Tuning a minibinder against Rv1816

A tryptophan with aspartates on either side marks the site studied here on Rv1816, an HTH-type transcriptional regulator from Mycobacterium tuberculosis. A 70-residue minibinder faces it, mainly through its second helix. All structures and outcomes below are a model's predictions, unverified by experiment.

Target sequence: MCQTCRVGKRRDAREQIEAKIVELGRRQLLDHGAAGLSLRAIARNLGMVSSAVYRYVSSRDELLTLLLVDAYSDLADTVDRARDDTVADSWSDDVIAIARAVRGWAVTNPARWALLYGSPVPGYHAPPDRTAGVATRVVGAFFDAIAAGIATGDIRLTDDVAPQPMSSDFEKIRQEFGFPGDDRVVTKCFLLWAGVVGAISLEVFGQYGADMLTDPGVVFDAQTRLLVAVLAEH

Starting binder: SLAAKIAALVIEYLAEVAEVIEKYEAIVGSGEPTPEDEYEFRRQMRKARRMFRAKLKRIIREYEEELAEQ

Computed backbone of the complex, before any changes:
Amino acid sequence: MCQTCRVGKRRDAREQIEAKIVELGRRQLLDHGAAGLSLRAIARNLGMVSSAVYRYVSSRDELLTLLLVDAYSDLADTVDRARDDTVADSWSDDVIAIARAVRGWAVTNPARWALLYGSPVPGYHAPPDRTAGVATRVVGAFFDAIAAGIATGDIRLTDDVAPQPMSSDFEKIRQEFGFPGDDRVVTKCFLLWAGVVGAISLEVFGQYGADMLTDPGVVFDAQTRLLVAVLAEH
Amino acid sequence: SLAAKIAALVIEYLAEVAEVIEKYEAIVGSGEPTPEDEYEFRRQMRKARRMFRAKLKRIIREYEEELAEQ
């Protein structure tokens, strides 16, 4: 067996162990929330001494970071698959498809939704260099769909708009995502994102109450269509 | 003309795709691509395709509107 093949096998084995650790961490999130995460319990379930698990996951904060990356990646992959499986005829249908896929994932993964968009975990700060890339993939998909709307002419840009206090921040966002919208369109994108995350969170965290809505999905679709209408409004 | 506008769009699209491929090939040539590198490649390719379709749709619509005004 060549040296390259042996290196490949060792990477595969490490990745398999890390995947098992993440899987056990997901179960702990479901059963006990972030406060109940325990590397000792994970080590016990894997048949490892506690000190051995540190070769894979150095701390509880690292476990949280792995769980965040795993959740963001799975959400974003789910969105990408939904968009690839259903080729939207228009930019607005693409926006709706992205929003529906995000909701579908959240409804089936409420503990992971809570990790991403719920209450902050005390004492934990997600390292931007590890999390920002995956955390922004869905927002990037929304920006790309909206960019197509600008290209069709359905979303109009405004000439002669005076700089706003937020303009330098929005320029950084435009550069990060390669987004051709002006400050006004970027503001509407923030509204869309806030509306999507907010509506999903109200549903997933039980804020509508158990019996208020017969079909929360119908309400979500209506809200998403209104948000799309705001983007097309001049 | 309509044909001229479409030809210009195809040239623009092919140049954009070539740039995305060249950038990714440079990453592969300097090491193993990360999952983030692979995602960005797929995103840029998808974005290029969607922009081409959107611009083509606009060109056709504007042409049809010009015909309706005659």

Each mutant is made from the template, meaning the best binder so far, and compared with it.

1. How does K57E look for binding? Result: Unremarkable, with predicted binding about the same. The binder's lysine hydrogen-bonds to the backbone of target D89, whereas glutamate only grazes target T152. New contacts elsewhere, including a salt bridge from binder R42 to target D80, may offset the lost bond. The template keeps K57.

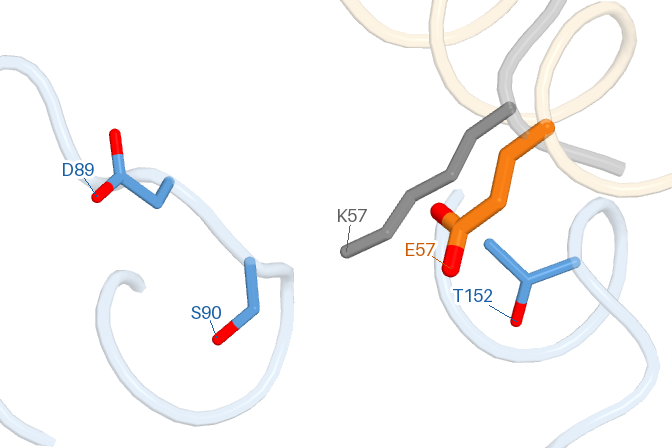
K57E beside target D89, S90 and T152, with the old side chain gray, the new one orange and target residues blue. The close-ups each come from a single predicted structure, whose polar contacts are dashed; the text goes by what most predictions agree on, which may be fewer bonds.

2. Gain, loss or no change from A54I? Result: A predicted gain. Alanine rests against target A148, while the larger isoleucine meets S90 in a target loop, and the binder shifts. Binder K47 and R49 form salt bridges to target D144 and D84, respectively, although binder R50 loses its bridge to target D94. The benefit may come from fuller packing, the new pose or both. A54I joins the template.

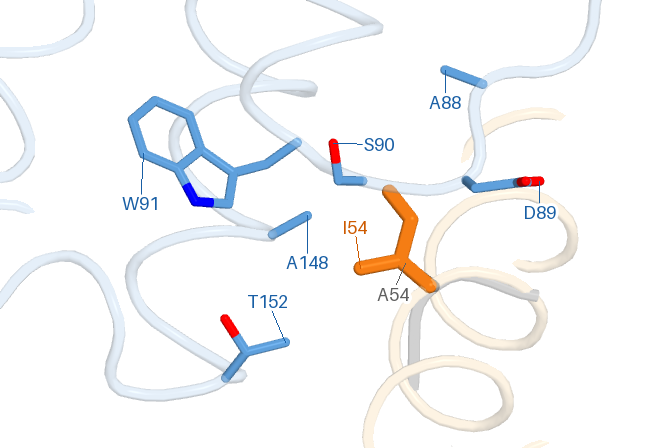
A54I, with the old binder laid onto the new pose, among target A88, D89, S90, W91, A148 and T152.

3. Where does R58K belong: stronger binder, weaker binder or no change? Result: A slightly stronger binder, by prediction. Lysine preserves arginine's salt bridge to target D154, and also lies against target T152 and hydrogen-bonds to its backbone. The shorter side chain seems to place the positive charge a little better. R58K is carried forward.

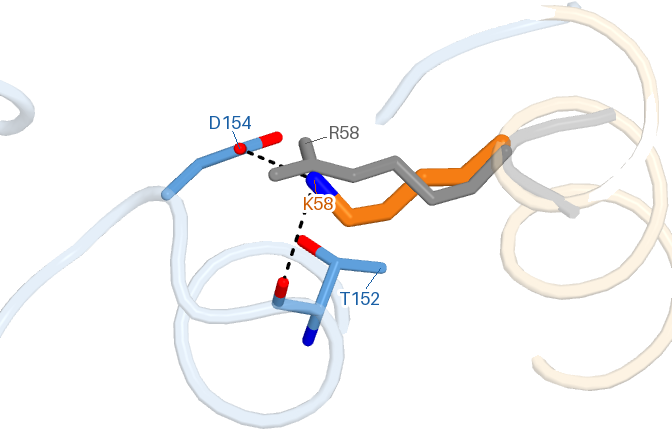
R58K beside target T152 and D154.

4. Is I54T worth synthesizing if the goal is tighter binding? Result: No, it is predicted to bind far worse. Isoleucine packs against target S90 and A148, but with threonine the binder cannot be placed reliably, so there are no new contacts to interpret. Threonine is smaller and carries a hydroxyl, which suggests that this spot needs nonpolar bulk. I54 stays.

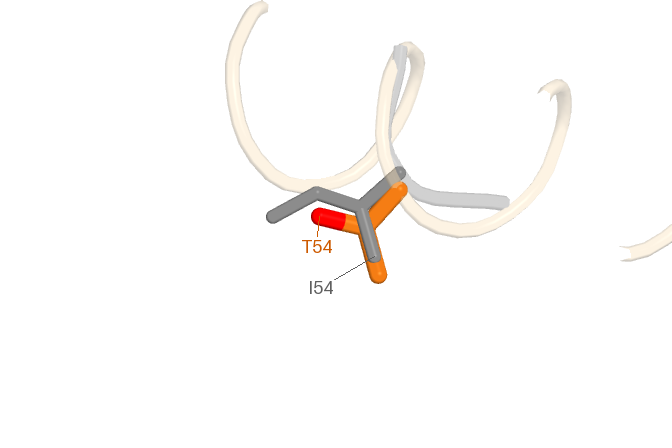
I54T, with the old binder laid onto the new pose and no target residue drawn.

5. How does M51I+K58T change affinity for the target? Result: Predicted affinity stays about the same. At binder position 51, isoleucine keeps methionine's contact with target A148 but misses A151. Threonine at 58 gives up lysine's salt bridge to target D154 and only brushes T152. Meanwhile, binder R43, K47 and R50 gain hydrogen bonds to the target backbone, which may compensate. Neither mutation can be judged separately, and neither is kept.

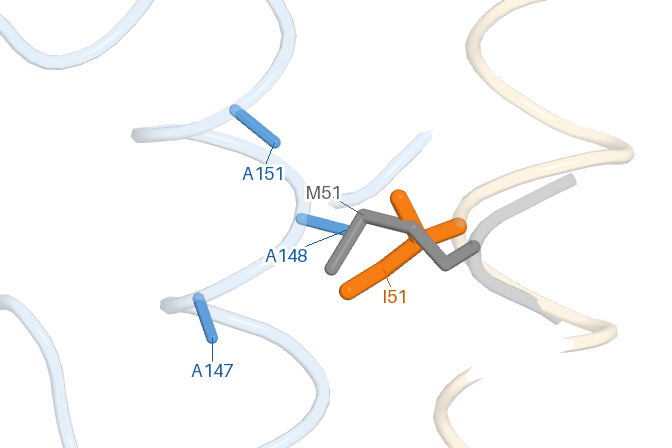
M51I beside target A147, A148 and A151.

6. How does R50W look for binding? Result: Poor; modelled binding deteriorates. Arginine forms a salt bridge with target D84, though it also presses against the like-charged target R83. Tryptophan instead spreads over target A88, S90, W91, D94, A145 and A148. The pose shifts, and binder R46 and R53 lose their respective salt bridges to target D80 and D89. The large ring may fit only at its neighbors' expense. The template is unchanged.

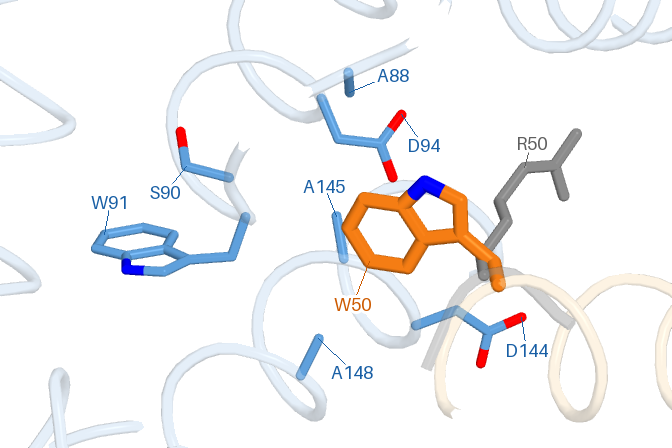
R50W among target A88, S90, W91, D94, D144, A145 and A148.

7. Does R50L bring a gain, a loss or no change? Result: A computed gain. Leucine gives up the salt bridge to target D84, but removes a positive charge from beside target R83 and settles against target D94 and A148. Binder R43 also gains a hydrogen bond to the backbone of target F177. Taken with the tryptophan mutant, this suggests room for a medium-sized nonpolar side chain that leaves the pose intact. R50L enters the template.

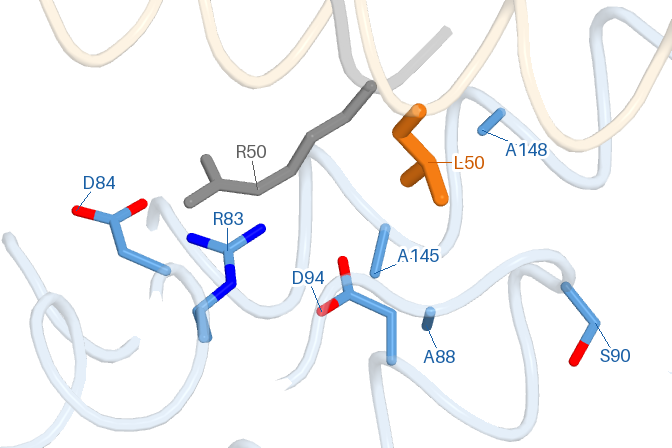
R50L among target R83, D84, A88, S90, D94, A145 and A148.

8. Which bin takes R46M: stronger binder, weaker binder or no change? Result: Weaker binder, in the model. Arginine forms salt bridges with target D80 and D84. Uncharged methionine can form neither and leans on target R83 instead. Pairing with the aspartates apparently outweighs any repulsion from R83, and a new bridge from binder R42 to target D80 does not make up the difference. R46 stays.

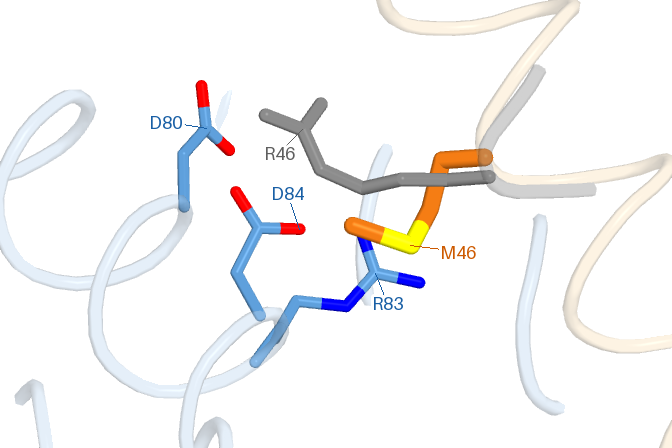
R46M beside target D80, R83 and D84.

9. Would R46K be worth making for tighter binding? Result: No, it is expected to bind worse. Lysine retains the salt bridge to target D84 and still touches D80, but no longer pairs with its charge. Binder K47 and R49 lose salt bridges too. Charge alone seems insufficient here, probably because arginine's broad guanidinium group can span both aspartates while lysine's amine does not. The template again keeps R46.

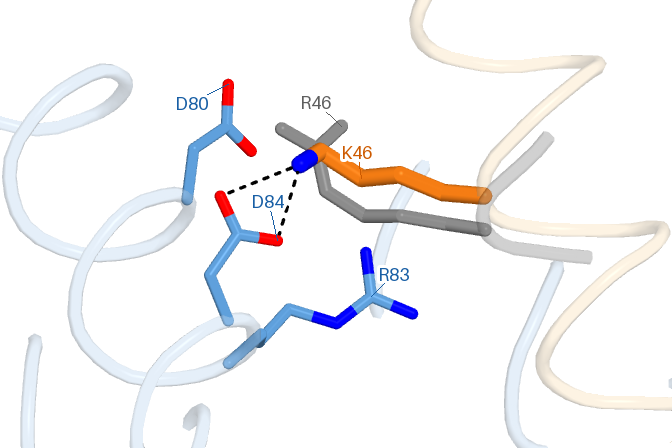
R46K beside target D80, R83 and D84.

10. What does R53D do to affinity? Result: It lowers predicted affinity sharply. Arginine lies along target V87 and D89 and hydrogen-bonds to the backbone of V87 and A88 in the same loop. Aspartate finds no lasting contact, and binder R49 also loses its hold on target D84 and V87. A short, acidic side chain cannot donate those hydrogen bonds and is plausibly repelled by target D89. The mutation is dropped.

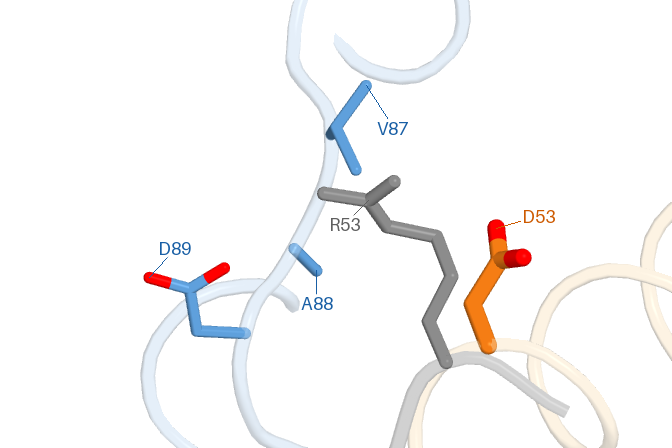
R53D beside target V87, A88 and D89.

11. What is the outlook for binding with I54V+K57H? Result: Unremarkable, with computed binding little changed. In this template, binder I54 touches target S90, W91 and T152; valine keeps S90 and T152 and trades W91 for A148. Histidine at binder position 57 stays against target D89 but lacks lysine's salt bridge. The pair is tolerated, consistent with position 54 needing a branched nonpolar group and position 57 being permissive. The template stands.

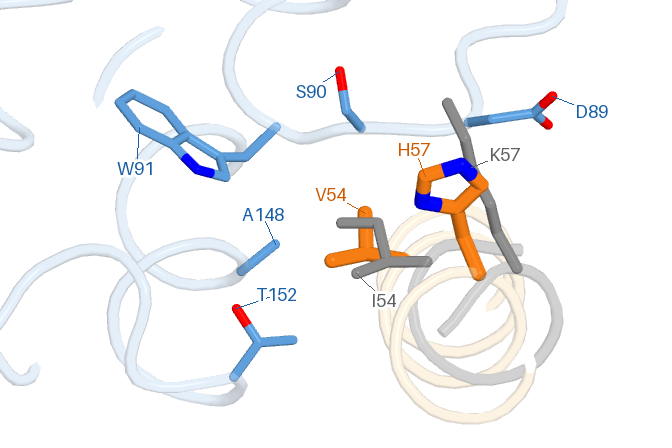
I54V+K57H among target D89, S90, W91, A148 and T152.

12. Gain, loss or no change from R53F+I54T? Result: A large predicted loss. Phenylalanine touches target D89 but cannot reproduce arginine's hydrogen bonds to the loop. Threonine contacts target A148 and T152 and bonds to the backbone of W91, but loses isoleucine's packing against S90. Binder R46 also parts from target D80. Because I54T alone is very damaging in an earlier template, the share due to R53F is unknown. Neither is kept.

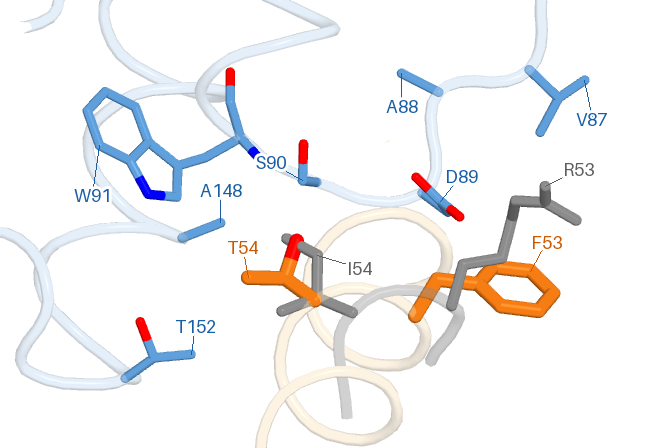
R53F+I54T among target V87, A88, D89, S90, W91, A148 and T152.

13. Does Y39N sort as a stronger binder, a weaker binder or no change? Result: A weaker binder is predicted. Tyrosine and asparagine both contact target R137, so the local contacts do not explain the difference. An aromatic ring may cover the arginine better than a small amide can. Salt bridges lost elsewhere, from binder K47 to target D144 and from binder R49 to target D84, may also matter. Y39 stays.

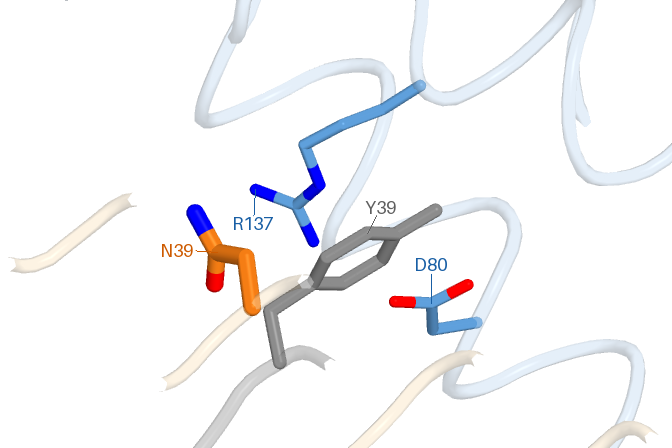
Y39N beside target D80 and R137.

14. Is M51F+K55F worth synthesizing for tighter binding? Result: Yes, likely so, as predicted binding improves. The ring at binder position 51 covers target A147, A148 and A151, where methionine meets A148, A151 and T152. At position 55, lysine has no stable partner, but phenylalanine reaches target A151 and T152. These small target side chains plausibly offer a flat surface for aromatic rings, though this mutant alone cannot divide the credit. Both mutations join the template.

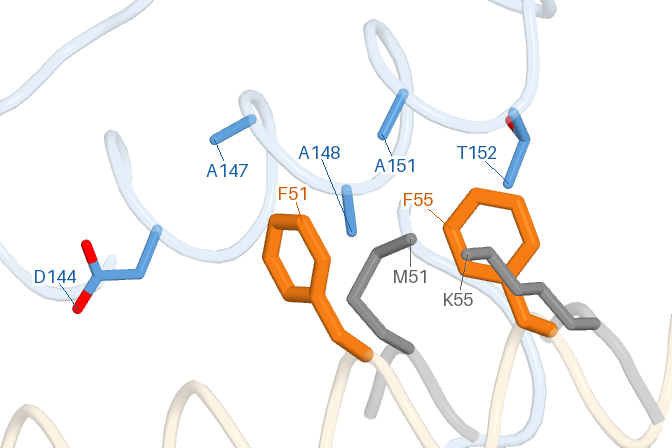
M51F+K55F among target D144, A147, A148, A151 and T152.

15. How does the reversion F51M change affinity for the target? Result: It is expected to lower it. Methionine still touches target A148 and A151 but misses A147, and binder K47 loses its salt bridge to target D144. Since binder F55 remains in place, this comparison shows that F51 contributes in its own right, probably by covering the alanine patch more fully. F51 is retained.

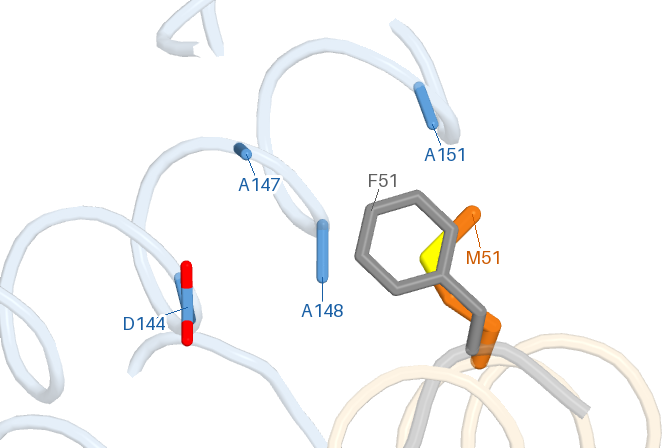
F51M among target D144, A147, A148 and A151.

The best design overall is mutant 14, which carries R50L+M51F+A54I+K55F+R58K and is predicted to bind far better than the starting binder.

Final binder: SLAAKIAALVIEYLAEVAEVIEKYEAIVGSGEPTPEDEYEFRRQMRKARLFFRIFLKKIIREYEEELAEQ

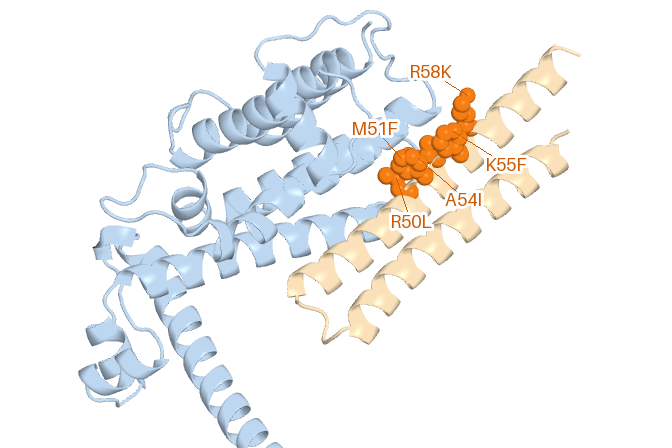
The whole final complex, with the target pale blue, the binder pale orange and side chains that differ from the start as orange spheres.

For this target, the predictions favor a binder helix with a nonpolar center and positively charged flanks. The center does best with leucine at 50 against target D94, phenylalanine at 51 over target A147, A148 and A151, and isoleucine at 54 against target S90 and W91, where valine also seems acceptable. Phenylalanine at 55 extends the packing to target T152, although its separate worth is unproven.

On the flanks, the predictions favor arginine at binder position 46 to pair with target D80 and D84, arginine at 53 to hold the target loop near A88, and tyrosine at 39 against target R137. Lysine has a slight edge over arginine at binder position 58, and position 57 is forgiving. Binder R43 and K47 pair with target D144, but no mutant tests them directly.

The changes to avoid, on these predictions, are threonine at binder position 54, an acidic residue at 53, tryptophan's bulk at 50, asparagine at 39, and replacing the arginine at 46, even with lysine.